# Replacements in an antibody Fv against a FeoA-like protein

The target is a ferrous iron transporter FeoA-like domain-containing protein from Desulfovibrionaceae.

Target sequence: MKKTLNTILAGANACVVTIDAGRCATTRLESLGVYPGTKLAVVVNAGRGPMIISIGDGRLILERGIAIKVIVH

Starting Fv, with heavy (HC) and light (LC) chains each numbered sequentially: VH: EVQLVQSGAEVKKPGSSVKVSCKASGYTFTFYAMHWVRQAPGQGLEWIGEIIPQIDLTKYNQKFKDRATLTVDKSTSTAYMELSSLRSEDTAVYYCARRVIGSIDDFFAVWGQGTLVTVSS VL: DIQMTQSPSSVSASVGDRVTITCKASQSISDYRAWYQQKPGKSPKLLIYKGSNLASGVPSRFSDSGSGTDFTLTISSLQPEDFATYFCQQVEDSPLTFGGGTKVEIK

All structures and outcomes here are computed by modelling and scoring interfaces, and none is measured.

1. HC F31 rests against target P50 and I61. What does HC F31->H do? Result: Predicted affinity is about unchanged, and the starting design stays. Histidine touches the same residues, suggesting that a more polar ring serves equally well.

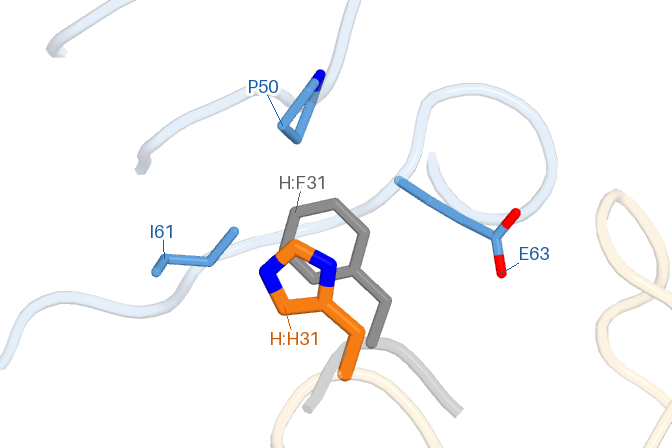
HC F31->H near target P50, I61 and E63, with the old side chain gray, the new one orange and target residues blue. The close-ups each come from a single predicted structure, whose polar contacts are dashed; the text counts only contacts that most of the models share.

2. HC S103 has no steady contact with the target. How does HC S103->E fare? Result: It brings a large predicted gain and becomes the best design so far. The glutamate forms a salt bridge with target K69, which probably outweighs the new proximity of that lysine to LC K50, a like charge, and the loss of packing between HC R99 and target I66.

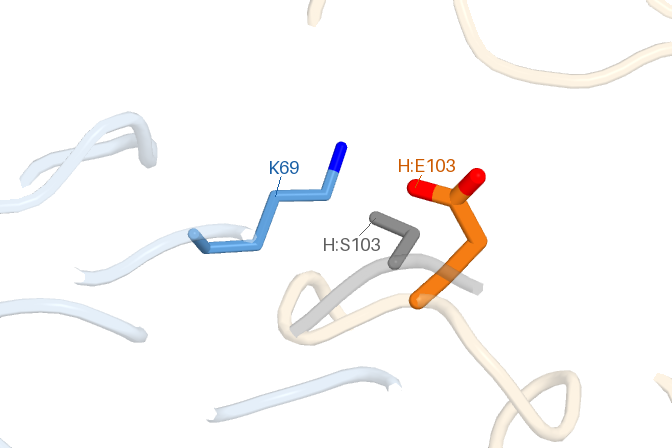
HC S103->E beside target K69.

3. HC Y32 touches and hydrogen-bonds to target E63, HC D105 touches target A21 and bonds to the G22 backbone, and LC D93 packs and pairs with target R23. What follows from HC Y32->R + HC D105->K + LC D93->S? Result: The variant is far inferior by the score and is set aside. Its placement on the target is uncertain. Removing acids and adding bases may suit this arginine-bearing surface poorly, but no single replacement can be blamed.

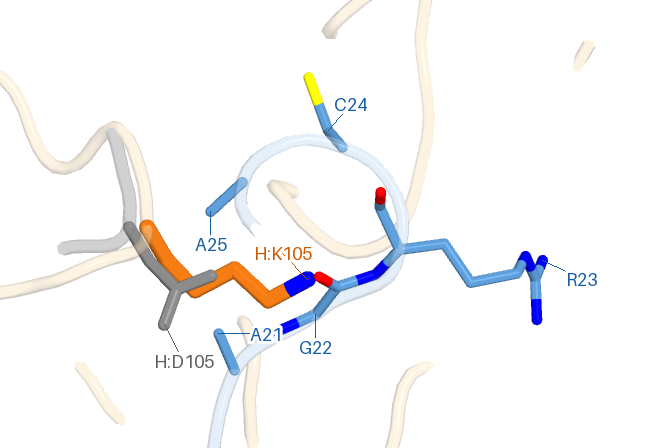
HC D105->K laid onto the earlier design's pose, with target A21 through A25.

4. LC L96 lies against target C24. What happens with LC L96->V? Result: Predicted affinity decreases sharply, so leucine stays. Valine makes no steady contact, and HC Y32 loses its hydrogen bond to target E63. The shorter side chain probably cannot reach the helix carrying target C24.

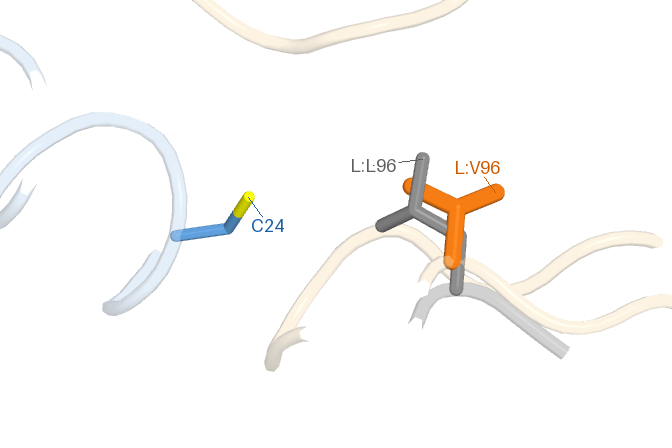
LC L96->V beside target C24.

5. HC D106 forms a salt bridge with target R28. What is the effect of HC D106->R? Result: It is predicted to impair binding severely and is dropped. No reliable bound arrangement emerges. The likely cause is charge reversal, which turns attraction to target R28 into repulsion.

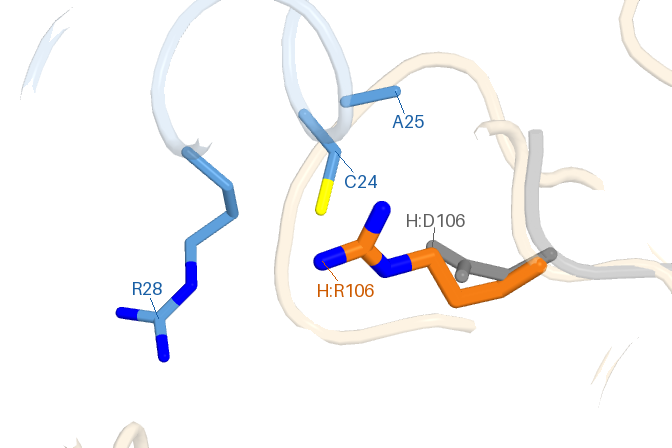
HC D106->R with target C24, A25 and R28.

6. LC Y32 covers target loop residues A21 and G22 and hydrogen-bonds to the A21 backbone. Where does LC Y32->S land? Result: It comes out far behind in the prediction, and tyrosine remains. The complex cannot be modelled with confidence. Serine has a hydroxyl too, but presumably lacks the reach and broad surface to meet this loop.

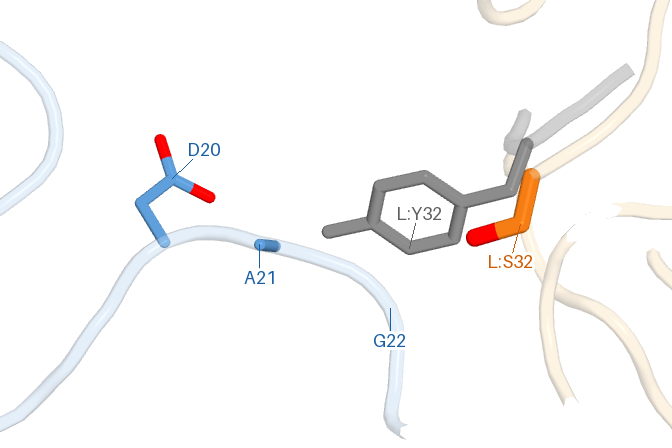
LC Y32->S with target D20, A21 and G22.

7. HC R99 forms a salt bridge with target E63, which HC I101 only grazes. LC E92 pairs with target R23 and makes backbone-to-backbone hydrogen bonds with R23 and C24. What comes of HC R99->G + HC I101->P + LC E92->Y? Result: The variant is about level by the score and is not carried forward. Neither new HC residue holds a target contact, and HC Y32 stops packing against target E63. LC Y92 keeps the backbone bonds and lies against target G22 and R23. Losses and gains may cancel, though this variant alone cannot separate them.

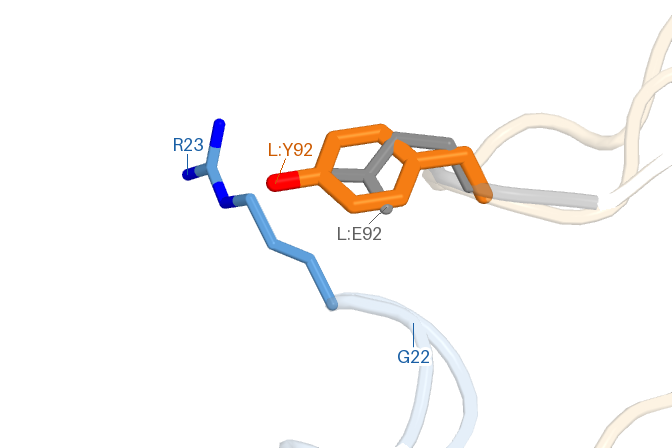
LC E92->Y with target G22 and R23.

8. HC F31 still contacts target P50 and I61. How does HC F31->V compare? Result: Predicted binding is much the same, and phenylalanine stays. Valine touches only target I61, while HC I52, Q54 and I104 pick up packing with target L32, I61 and L29, respectively. A ring appears unnecessary here.

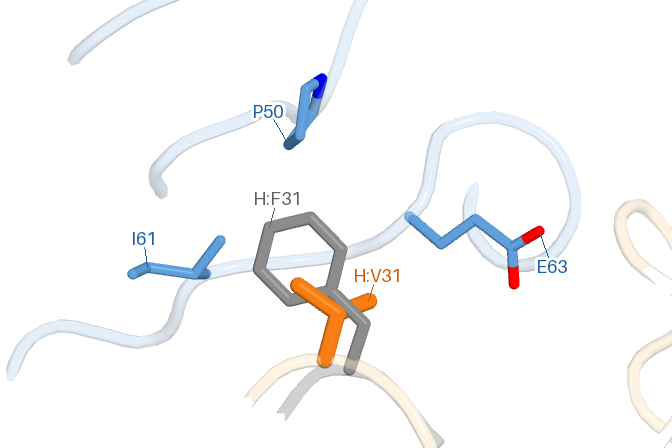
HC F31->V with target P50, I61 and E63.

9. HC R99 pairs with target E63. What does HC R99->G do alone? Result: It gives a predicted loss and is not kept. Glycine has no steady contact, and new packing of HC F31 with target E63 and HC I104 with target L29 apparently cannot replace the salt bridge. This suggests that the other replacements in variant 7 offset a cost.

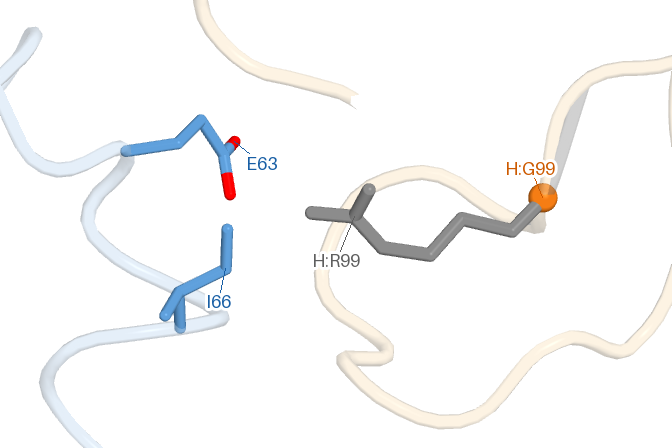
HC R99->G with target E63 and I66.

10. HC E50 and HC D106 both form salt bridges with target R28. HC I104 bonds to that arginine through its backbone and nestles against target A21, A25, I66 and K69. What about HC E50->S + HC I104->P + HC D106->Y? Result: Predicted affinity decreases greatly, and the variant is discarded. The model finds no dependable placement. Removing both acidic partners of target R28 is a plausible cause, although the replacements are not isolated.

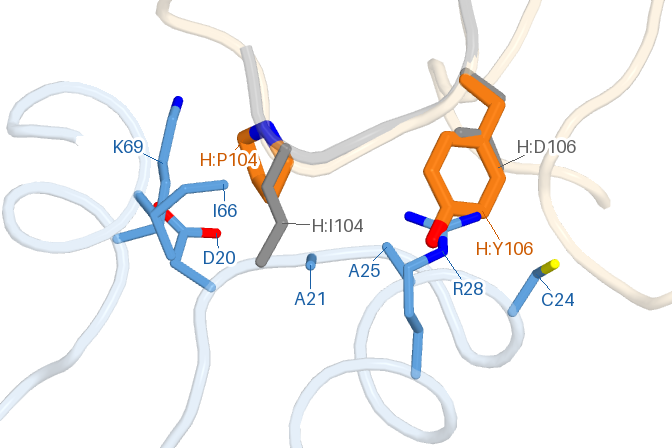
HC I104->P + HC D106->Y laid onto the earlier design's pose, with target residues including A21, A25, R28, I66 and K69.

11. HC K59 just brushes target C24 and T27. How does HC K59->L turn out? Result: It is inferior by the score, so lysine stays. Leucine packs against target R28, and HC I104 reaches target L29. These added contacts do not explain the loss.

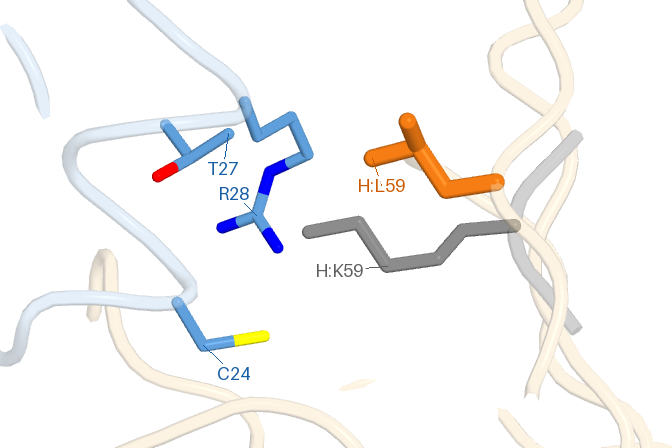
HC K59->L with target C24, T27 and R28.

12. Target E63 has a salt bridge with HC R99 and a hydrogen bond with the backbone of HC G102, while LC V91 lightly touches target C24. What results from HC R99->L + HC G102->K + LC V91->F? Result: The predicted loss is large, and none of the replacements is kept. The bound geometry is uncertain. The missing salt bridge could contribute, as could crowding where glycine and valine give way to bulkier residues.

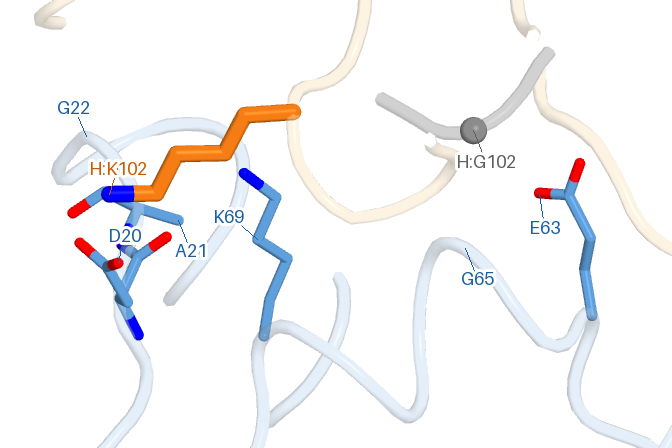
HC G102->K laid onto the earlier design's pose, with target residues including E63, G65 and K69.

13. LC Y32 meets target A21 and G22 with packing and a hydrogen bond. What does LC Y32->I do? Result: It falls far behind in the prediction and is dropped. Isoleucine only skims target G22, although HC I104 gains contact with target L29. Taken with variant 6, this suggests that neither a small hydroxyl-bearing residue nor an aliphatic one can match tyrosine's long, flat side chain.

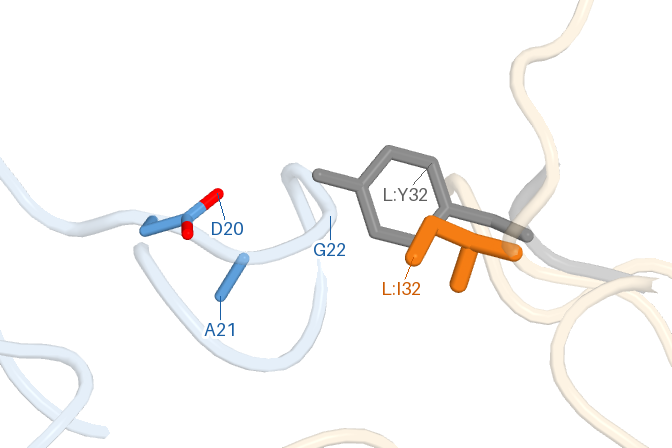
LC Y32->I with target D20, A21 and G22.

14. LC E92 has a salt bridge to target R23 and backbone bonds to R23 and C24. How does LC E92->Y fare by itself? Result: It is predicted to improve binding and joins HC E103 in the best design so far. The backbone bonds persist, and tyrosine packs against target G22 and R23. That packing seems worth more than the salt bridge, perhaps because LC D93 already offers target R23 an acid.

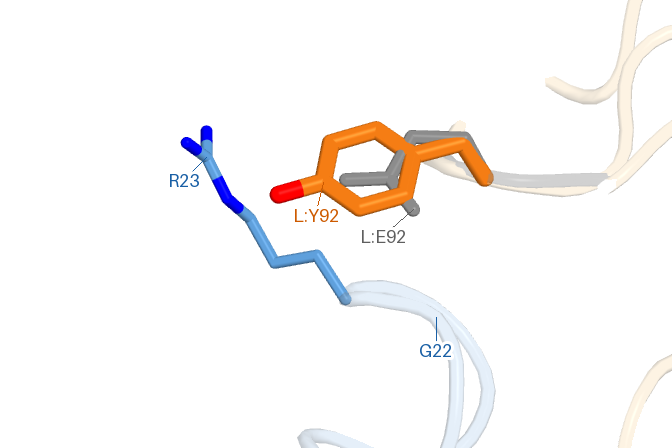
LC E92->Y beside target G22 and R23.

15. HC I52 touches target R28, and HC I101 grazes target E63. HC I104 contacts target A21, A25, I66 and K69, with a backbone bond to R28. What follows from HC I52->L + HC I101->E + HC I104->P? Result: Predicted affinity increases, making this the best design so far. HC L52 reaches target L32 as well as R28. HC P104 keeps the old contacts except target A25, and HC E101 sits near the like-charged target E63.

Elsewhere, HC A33 meets target R28, HC R99 regains target I66, and the bridge from HC E103 to target K69 reappears. Packing of HC Y32 with target E63 and a bond from HC Q54 to the target I61 backbone are lost. Better packing or a proline-stiffened loop may explain the gain, but no replacement can be credited alone. Proline is tolerated in this setting, which points toward the lost acids in variant 10.

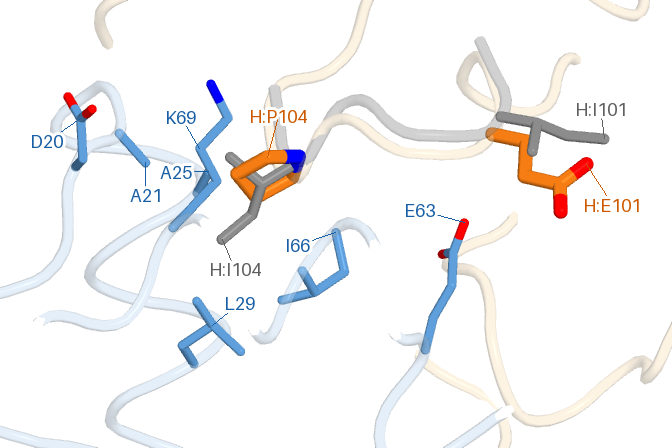
HC I104->P + HC I101->E with target residues including A21, A25, E63, I66 and K69.

16. HC R99 now pairs with target E63 and leans on target I66. What does HC R99->I do? Result: It comes out behind in the prediction, so arginine stays. Isoleucine holds neither contact. HC Y32 and Q54 recover their contacts with target E63 and I61, and HC L57 meets target S31. As with glycine, the lost salt bridge probably matters more.

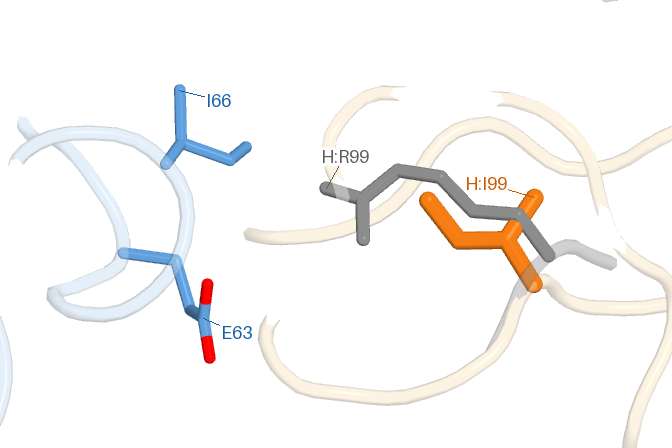
HC R99->I with target E63 and I66.

The best design overall is variant 15, which is far superior to the start by the score and has a confidently modelled interface. It carries HC I52->L + HC I101->E + HC S103->E + HC I104->P + LC E92->Y.

Final sequence: VH: EVQLVQSGAEVKKPGSSVKVSCKASGYTFTFYAMHWVRQAPGQGLEWIGEILPQIDLTKYNQKFKDRATLTVDKSTSTAYMELSSLRSEDTAVYYCARRVEGEPDDFFAVWGQGTLVTVSS VL: DIQMTQSPSSVSASVGDRVTITCKASQSISDYRAWYQQKPGKSPKLLIYKGSNLASGVPSRFSDSGSGTDFTLTISSLQPEDFATYFCQQVYDSPLTFGGGTKVEIK

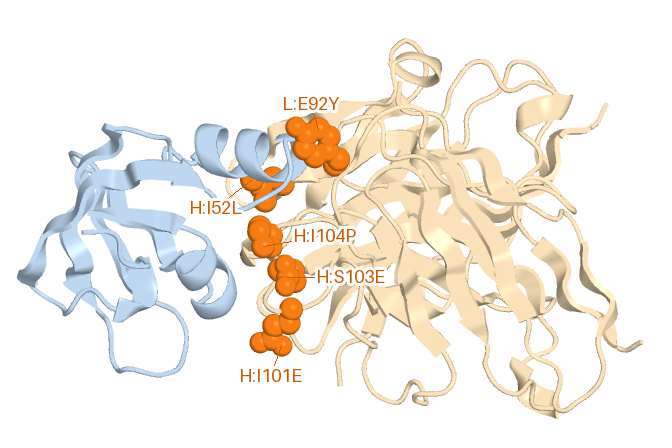
The whole final complex, with the target pale blue, the binder pale orange and side chains that differ from the start as orange spheres.

The predictions favor a binder that complements this target's charges: acids at HC 50 and HC 106 for target R28, glutamate at HC 103 for target K69, and arginine at HC 99 for target E63. Along target A21 through C24, they favor tyrosines at LC 32 and LC 92 and the reach of leucine at LC 96. HC D105 and LC D93 also contact this stretch, while HC L52 and HC P104 supply nonpolar packing, though these four positions are tested only in combinations. HC 31 tolerates histidine or valine. The predictions argue against placing positive charge opposite target R28, giving up the salt bridge to target E63, putting leucine at HC 59, or shortening the side chains at LC 32 and LC 96.